Q: What is the target, and where does the binder sit?

A: It is a cupin type-2 domain-containing protein from Pseudomonadota. The site spans strands and adjoining loops, mixing small hydrophobic patches with charged residues.

Q: The target sequence is: MKTLAHEDQPWEEWRAGVQTRMLISARNGAAQLCLFEQRVEPAAGAPTHWHPVEEVLTVITGNAEMWIDEEYSGLTAGQSLVVPAFRKHGFRNVGSDTLHVYAVLASSIFEATFEGSAEPVKRWLPAAS

The starting minibinder, 63 residues long, is: RVYTEADFEARSAKILARSARVLKGRPHNPATNPERRAKGRESLRKRWQRFLATGDEDALRLN

In silico complex, binder last:
């Protein structure tokens, strides 16, 4: 059995005001799921996008507005959202403090297609060799 | 394009107004909490300065 200390994982800036930390993925032994967290500055977030798999988004601290298609909801600490596969969604930090969220995807890699982009973004693919 | 202080003021006001609608009835609402409005505006100023330095308009994009 191997455990992971989250503090040992590096932060990556995915876009302005959004820091992401991979916790569990194909890079470190997962076959079916990935888990990552984000620290999100006020007004920052994820623009509308979709995944080929189901996602769970959980707010740890702060205040988010989240949407699926045209349906919008505010979420705060202790609230979660299930995003079905291929559904357009996103979120934004609507508070004045850092928004801290966890995300689980039903795939061992991250893959997302952003609205207006022809190519998916893929991350955490296992090493080539 | 040249971005002005008026552009910042208009954009930050729009963002804070949307936050006020989402946070209605909560203590951190910028519409009813001047300290939180000021803190939010300061964060938006930093984000604006980053946009001016990098040219990345997606830094300010909200759906």
């Amino acid at each position: 059995m191997k455990t992971l200390a989250h503090e040992d994982q590096p932060w990556e800036e995915w876009r302005a005001g959004v820091q992401t930390r991979m916790l569990i993925s194909a890079r470190n032994g997962a076959a079916q799921l990935c888990l990552f967290e984000q620290r999100v500055e006020p007004a920052a977030g994820a623009p509308t996008h979709w995944h080929p798999v189901e996602e769970v988004l959980t707010v740890i601290t702060g205040n988010a507005e989240m949407w699926i298609d045209e349906e919008y909801s505010g979420l705060t600490a202790g609230q979660s959202l299930v995003v079905p596969a291929f559904r357009k969604h996103g979120f934004r930090n609507v508070g004045s403090d850092t928004l801290h969220v966890y995300a689980v995807l039903a795939s061992s890699i991250f893959e997302a297609t952003f609205e207006g982009s022809a190519e998916p973004v893929k991350r955490w693919l296992p090493a080539a060799s | 394009r040249v971005y002005t202080e008026a552009d910042f003021e208009a954009r930050s006001a729009k963002i804070l107004a949307r936050s006020a609608r989402v946070l209605k009835g909560r203590p951190h609402n910028p519409a009813t909490n001047p300290e939180r409005r000021a803190k939010g505006r300061e964060s938006l100023r930093k984000r604006w300065q980053r946009f001016l330095a990098t040219g990345d308009e997606d830094a300010l994009r909200l759906n």

How are its mutants judged?

A: Each is compared with the template, the best design so far. All structures and binding outcomes here come from computation, not measurement. Mutations are always in the binder, and target residues are labelled as such.

Q: Leu23 in helix 1 rests against target Asn63 and Val94, while Arg36 in helix 2 bonds to target Ser96 and Asp97. Is binding impaired by p.Leu23Arg with p.Arg36Lys?

A: Yes, predicted binding is severely impaired, with no reliable pose. Putting charge against a valine may be costly, though the two mutations aren't separated.

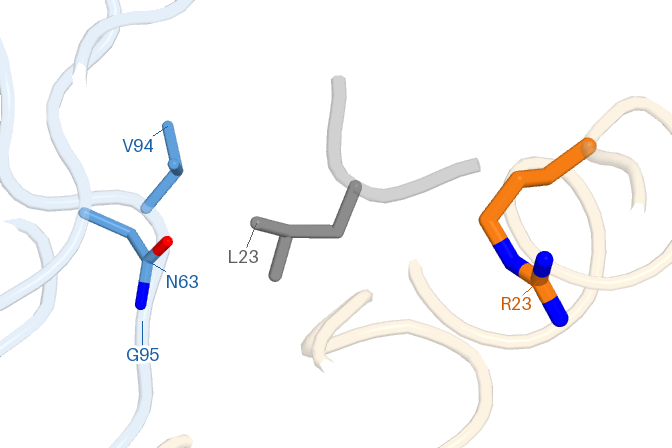
Mutation p.Leu23Arg overlaid on the template's pose, with the old side chain gray, the new one orange, and target Asn63, Val94 and Gly95 blue. These views use one predicted model apiece and draw its polar contacts as dashes; the text counts only contacts that most of the models share.

Q: Loop residue His28 grazes target Asn63 and Asp97. Claim: p.His28Asp makes a better binder. Agree or disagree?

A: Disagree; predicted binding is far worse. The binder's placement becomes uncertain, perhaps because the new carboxylate repels target Asp97.

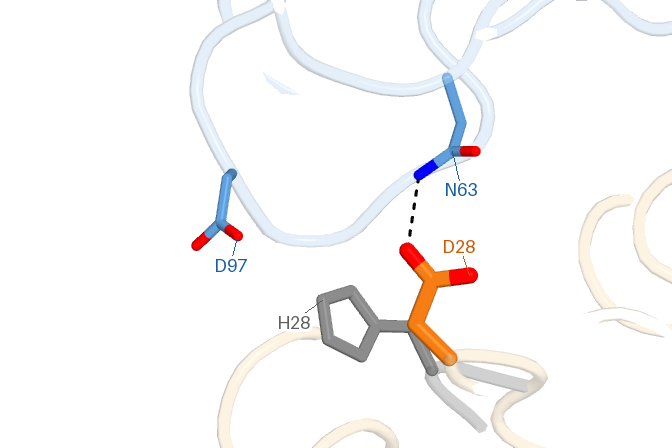
Mutation p.His28Asp beside target Asn63 and Asp97.

Q: Arg18 in helix 1 forms a salt bridge with target Glu65, as Arg36 does with target Asp97. Is binding lost with p.Arg18Tyr and p.Arg36Ser?

A: Yes, modelled binding declines sharply, and no clear pose emerges. Removing two charge pairs at once probably costs too much.

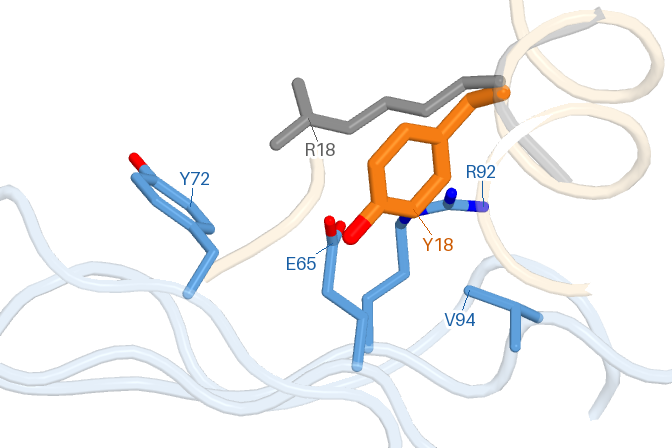
Mutation p.Arg18Tyr overlaid on the template's pose, near target Glu65, Tyr72 and Arg92.

Q: Arg61, in the tail loop, has no lasting target contact. Say we introduce p.Arg61Gly. Gain, loss, or no real change?

A: A predicted gain, and this becomes the template. Gly61 only brushes the target, but Leu62 gains a backbone-to-backbone hydrogen bond with target Ala43, and Arg47 pairs with target Glu41. Binder Asn63 leaves target Trp67. Glycine's flexibility plausibly lets the tail settle along the strand.

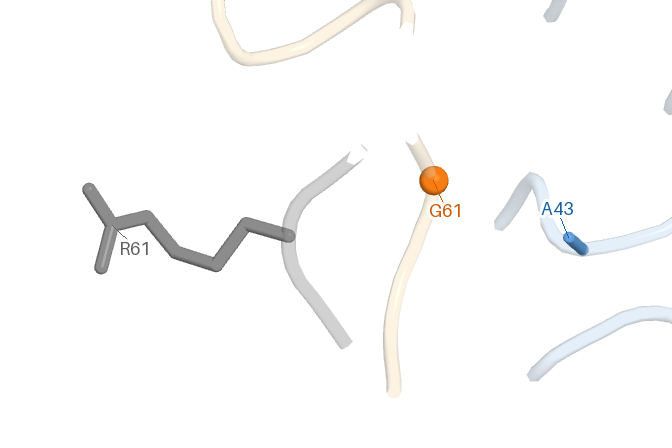
Mutation p.Arg61Gly near target Ala43, with the old binder overlaid on the new pose.

Q: Val22 in helix 1 lies against target Glu65 and Val94; Lys39 in helix 2 pairs with target Asp97. Does p.Val22Tyr with p.Lys39Gln strengthen binding?

A: No, computed binding gets much weaker, without a dependable pose. The ring may crowd the interface, and glutamine cannot keep the salt bridge.

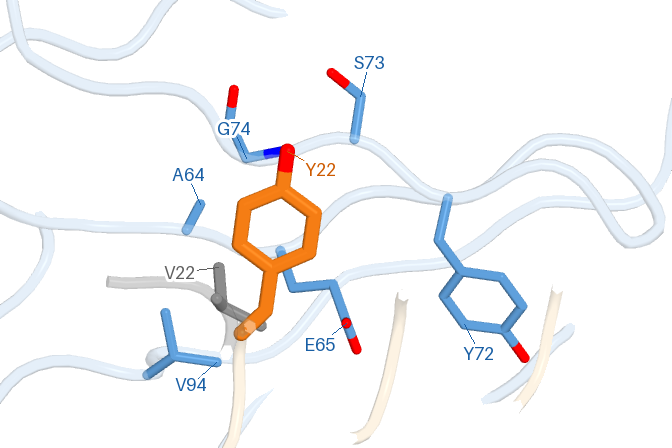
Mutation p.Val22Tyr near target Glu65, Tyr72 and Val94.

Q: Ser19 in helix 1 hydrogen-bonds to the backbone of target Val94. Could p.Ser19Thr boost affinity?

A: No, it is expected to reduce binding greatly, leaving no convincing pose. Threonine keeps the hydroxyl, so its extra methyl probably fits poorly.

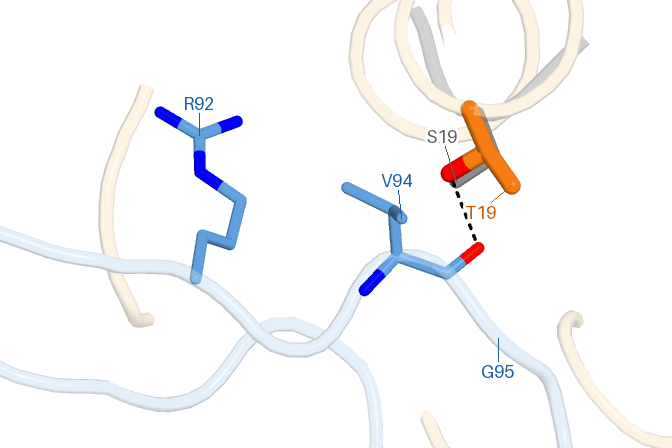
Mutation p.Ser19Thr beside target Arg92, Val94 and Gly95.

Q: Is binding impaired by p.Ser19Val, at that same hydrogen-bonding serine, with p.Asp58Leu, at a loop residue touching target Arg15?

A: Yes, heavily, in the prediction, and the pose is unresolved. Valine branches like threonine and lacks the hydroxyl, which may explain it, although Leu58 could contribute.

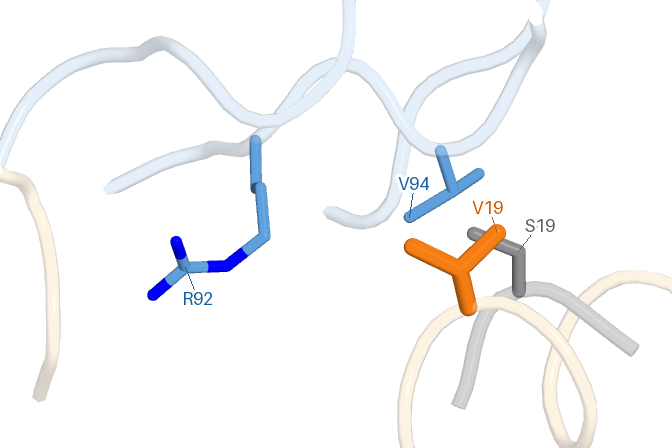
Mutation p.Ser19Val beside target Arg92 and Val94.

Q: Arg47 in helix 2 bonds to target Glu41 and the backbone of target Ala16. Leu62 nestles against target Gly45, Ala46, Pro47 and Arg92. Is binding lost with p.Arg47Lys and p.Leu62Lys?

A: Yes, predicted binding falls steeply, with no trustworthy placement. Lysine may be unable to bridge both of arginine's partners, and Lys62 would bring like charge toward target Arg92.

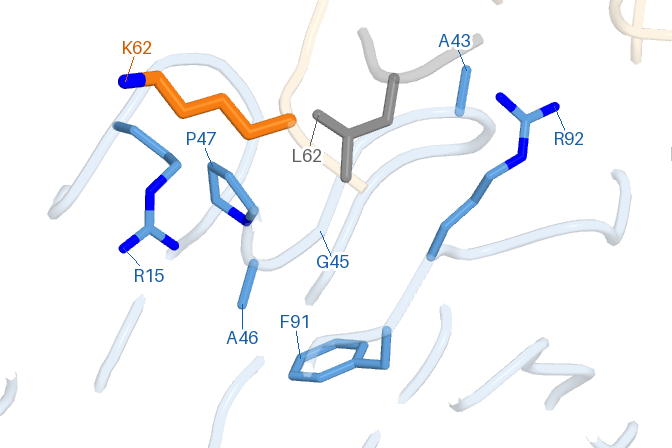
Mutation p.Leu62Lys overlaid on the template's pose, near target Gly45, Pro47 and Arg92.

Q: Arg18 and Arg47 pair with target Glu65 and Glu41, respectively. Claim: p.Arg18Lys with p.Arg47Leu beats the template. Agree or disagree?

A: Disagree; modelled binding is far worse, and the binder finds no definite position. Leucine cannot make Arg47's polar bonds, a likely cause, though not an isolated one.

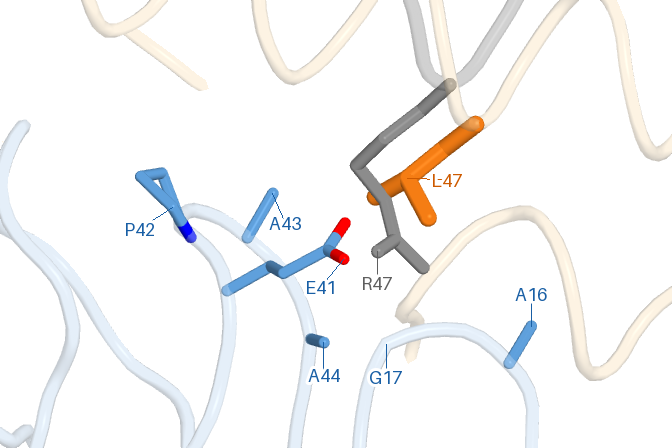
Mutation p.Arg47Leu near target Ala16, Glu41 and Ala44.

Q: Is binding lost with p.Leu23Ile and p.Arg47Val, where the old residues meet target Val94 and Glu41, respectively?

A: Yes, computed binding drops greatly, with no settled pose. The salt bridge cannot survive, and both beta-branched replacements may suit their helices poorly.

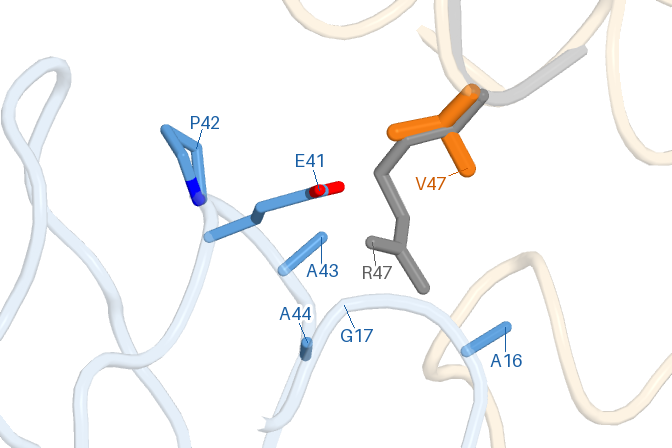
Mutation p.Arg47Val overlaid on the template's pose, near target Ala16 and Glu41.

Q: His28 skims target Asp97, and Gly40 in helix 2 hardly reaches target Ser96. Say we combine p.His28Asp and p.Gly40Leu. Gain, loss, or no real change?

A: A large predicted gain, and both join the template. Asp28 hydrogen-bonds to target Asn63, Leu40 presses on target Ser96, and Arg21 pairs with target Glu65. Leucine may fill a gap and steady the helix. Asp28 fares badly alone in the starting design, so its effect seems to depend on context; Leu40 has no single mutant for comparison.

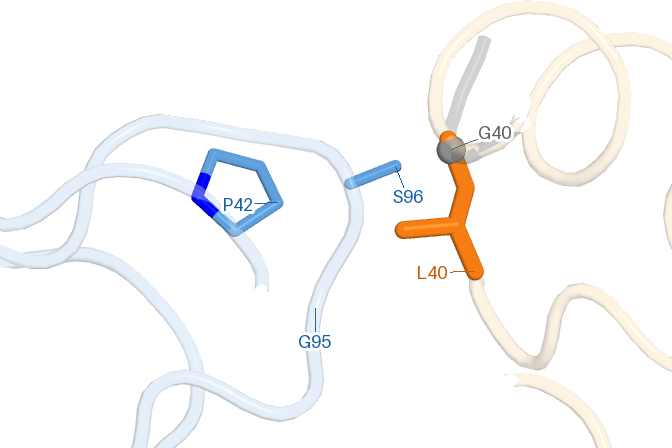
Mutation p.Gly40Leu near target Pro42, Gly95 and Ser96.

Q: Arg36 contacts target Ser96 and Asp97, and Ser43 in helix 2 leans on target Pro42. Does p.Arg36Lys with p.Ser43Ala strengthen binding?

A: Yes, predicted binding strengthens, making this the template. Lys36 keeps the salt bridge and adds a backbone hydrogen bond with target Ser96, while binder Ala43 stays against the proline. Alanine suits both a helix and a nonpolar ring, but either mutation could be responsible.

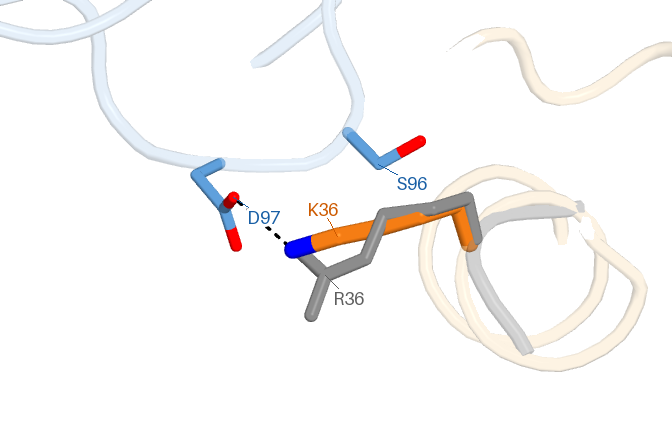
Mutation p.Arg36Lys beside target Ser96 and Asp97.

Q: Arg47 still holds target Ala16, Glu41 and Ala44. Could p.Arg47Val alone boost affinity?

A: No, expected binding is much reduced. Valine merely grazes target Glu41 and Pro42, suggesting that this position needs arginine's reach and polar tip.

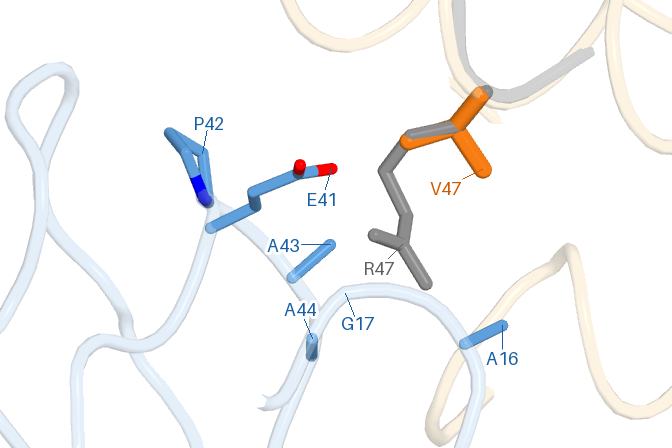
Mutation p.Arg47Val near target Ala16, Glu41 and Pro42.

Q: Binder Ala43 touches target Pro42, and loop residue Asp56 brushes target Ala16. Is binding impaired by p.Ala43Leu with p.Asp56Asn?

A: Yes, modelled binding is badly impaired. Leu43 still meets the proline, but Asn56 has no stable contact, and Lys39, Leu40 and Arg47 each lose packing. The larger side chain may wedge helix 2 away.

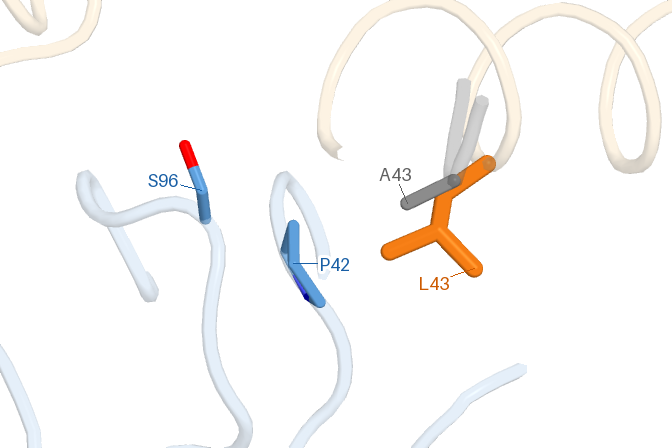
Mutation p.Ala43Leu near target Pro42 and Ser96.

Q: Leu62 makes a backbone hydrogen bond with target Ala43, and binder Asn63 makes one with target Arg92. Claim: p.Leu62Ile with p.Asn63Ile binds better. Agree or disagree?

A: Disagree; predicted binding is about equal, so the template stays. Ile62 keeps leucine's contacts and gains a backbone bond with target Arg92 as Ile63 loses one, so the changes may cancel.

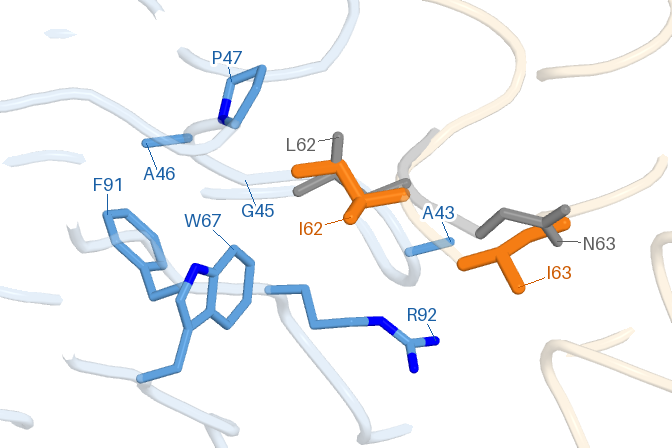
Mutations p.Leu62Ile and p.Asn63Ile near target Ala43, Pro47, Trp67 and Arg92.

Q: Leu44 in helix 2 lightly touches target Pro42 and Ala43, while Arg47 bridges target Ala16 and Glu41. Is binding lost with p.Leu44Val and p.Arg47Val?

A: Yes, computed binding declines steeply. The valines rest on target Ala43 and Glu41, but arginine's polar bonds are gone. Losing Arg47 probably suffices, given the single mutant.

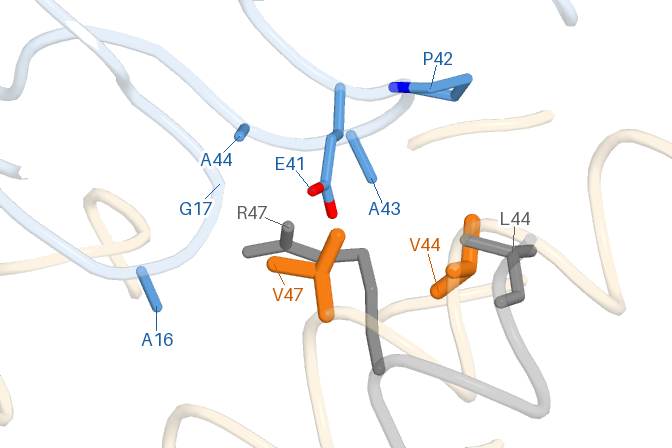
Mutations p.Leu44Val and p.Arg47Val near target Ala16, Glu41 and Ala43.

Q: In the loops, Arg26 hydrogen-bonds to target Asn63, and Asp58 touches target Arg15. Say we introduce p.Arg26Val and p.Asp58Pro. Gain, loss, or no real change?

A: A large predicted loss. Val26 scarcely reaches the target, Pro58 meets target Pro47, and the pose shifts, bringing helix 1 against target Tyr72. The missing hydrogen bond or a stiffened tail could be responsible.

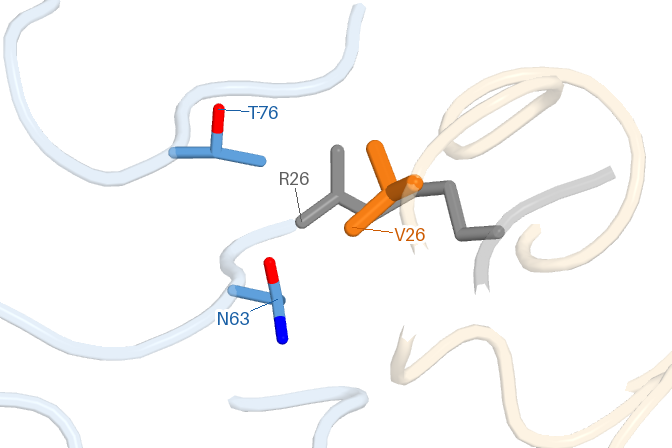
Mutation p.Arg26Val near target Asn63 and Thr76.

Q: Asp56 makes only glancing contact with target Ala16. Does p.Asp56Ala strengthen binding?

A: No, predicted binding gets weaker. Ala56 has no lasting contact, and Asp58 trades target Arg15 for a hydrogen bond to the backbone of target Ala16. These contacts don't clearly explain the loss.

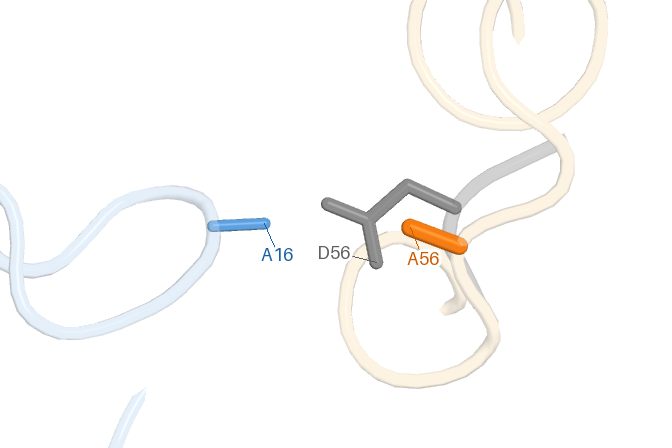
Mutation p.Asp56Ala near target Ala16.

Q: Which design is best overall?

A: The one carrying p.His28Asp, p.Arg36Lys, p.Gly40Leu, p.Ser43Ala and p.Arg61Gly. It has a confidently modelled interface and is predicted to bind far better than the start.

Its sequence is: RVYTEADFEARSAKILARSARVLKGRPDNPATNPEKRAKLREALRKRWQRFLATGDEDALGLN

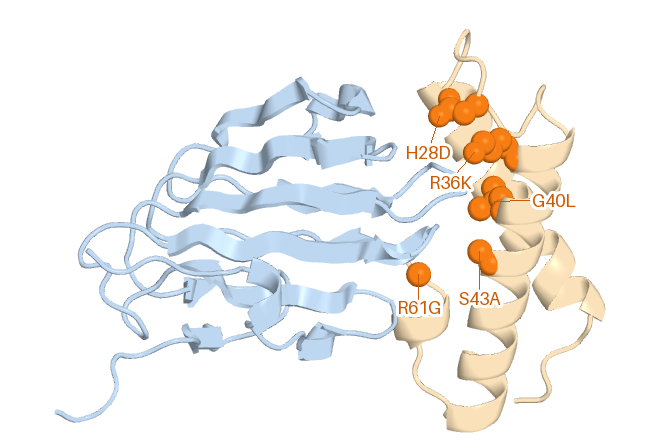
The final complex, with the target pale blue, the binder pale orange, and side chains differing from the start as orange spheres.

Q: What does this target want from a binder?

A: In helix 1, the predictions favor a small Ser19 bonding to the backbone of target Val94, hydrophobic Val22 and Leu23 around that valine, and Arg18 facing target Glu65. Polar Arg26 and Asp28 meet target Asn63, though Asp28 is favored only in designs that also carry Leu40 and Gly61.

In helix 2, they favor positive residues at 36 and 39 for target Asp97, leucine at 40, a small residue at 43, and Arg47 and Arg50 for target Glu41 and Glu13. The tail does best with flexible Gly61, leucine or isoleucine at 62, and Asp56 retained. The predictions argue against branching at 19 or shortening Arg47 and, less certainly because the mutations are paired, against bulk at 22 or 43 and positive charge at 23 or 62.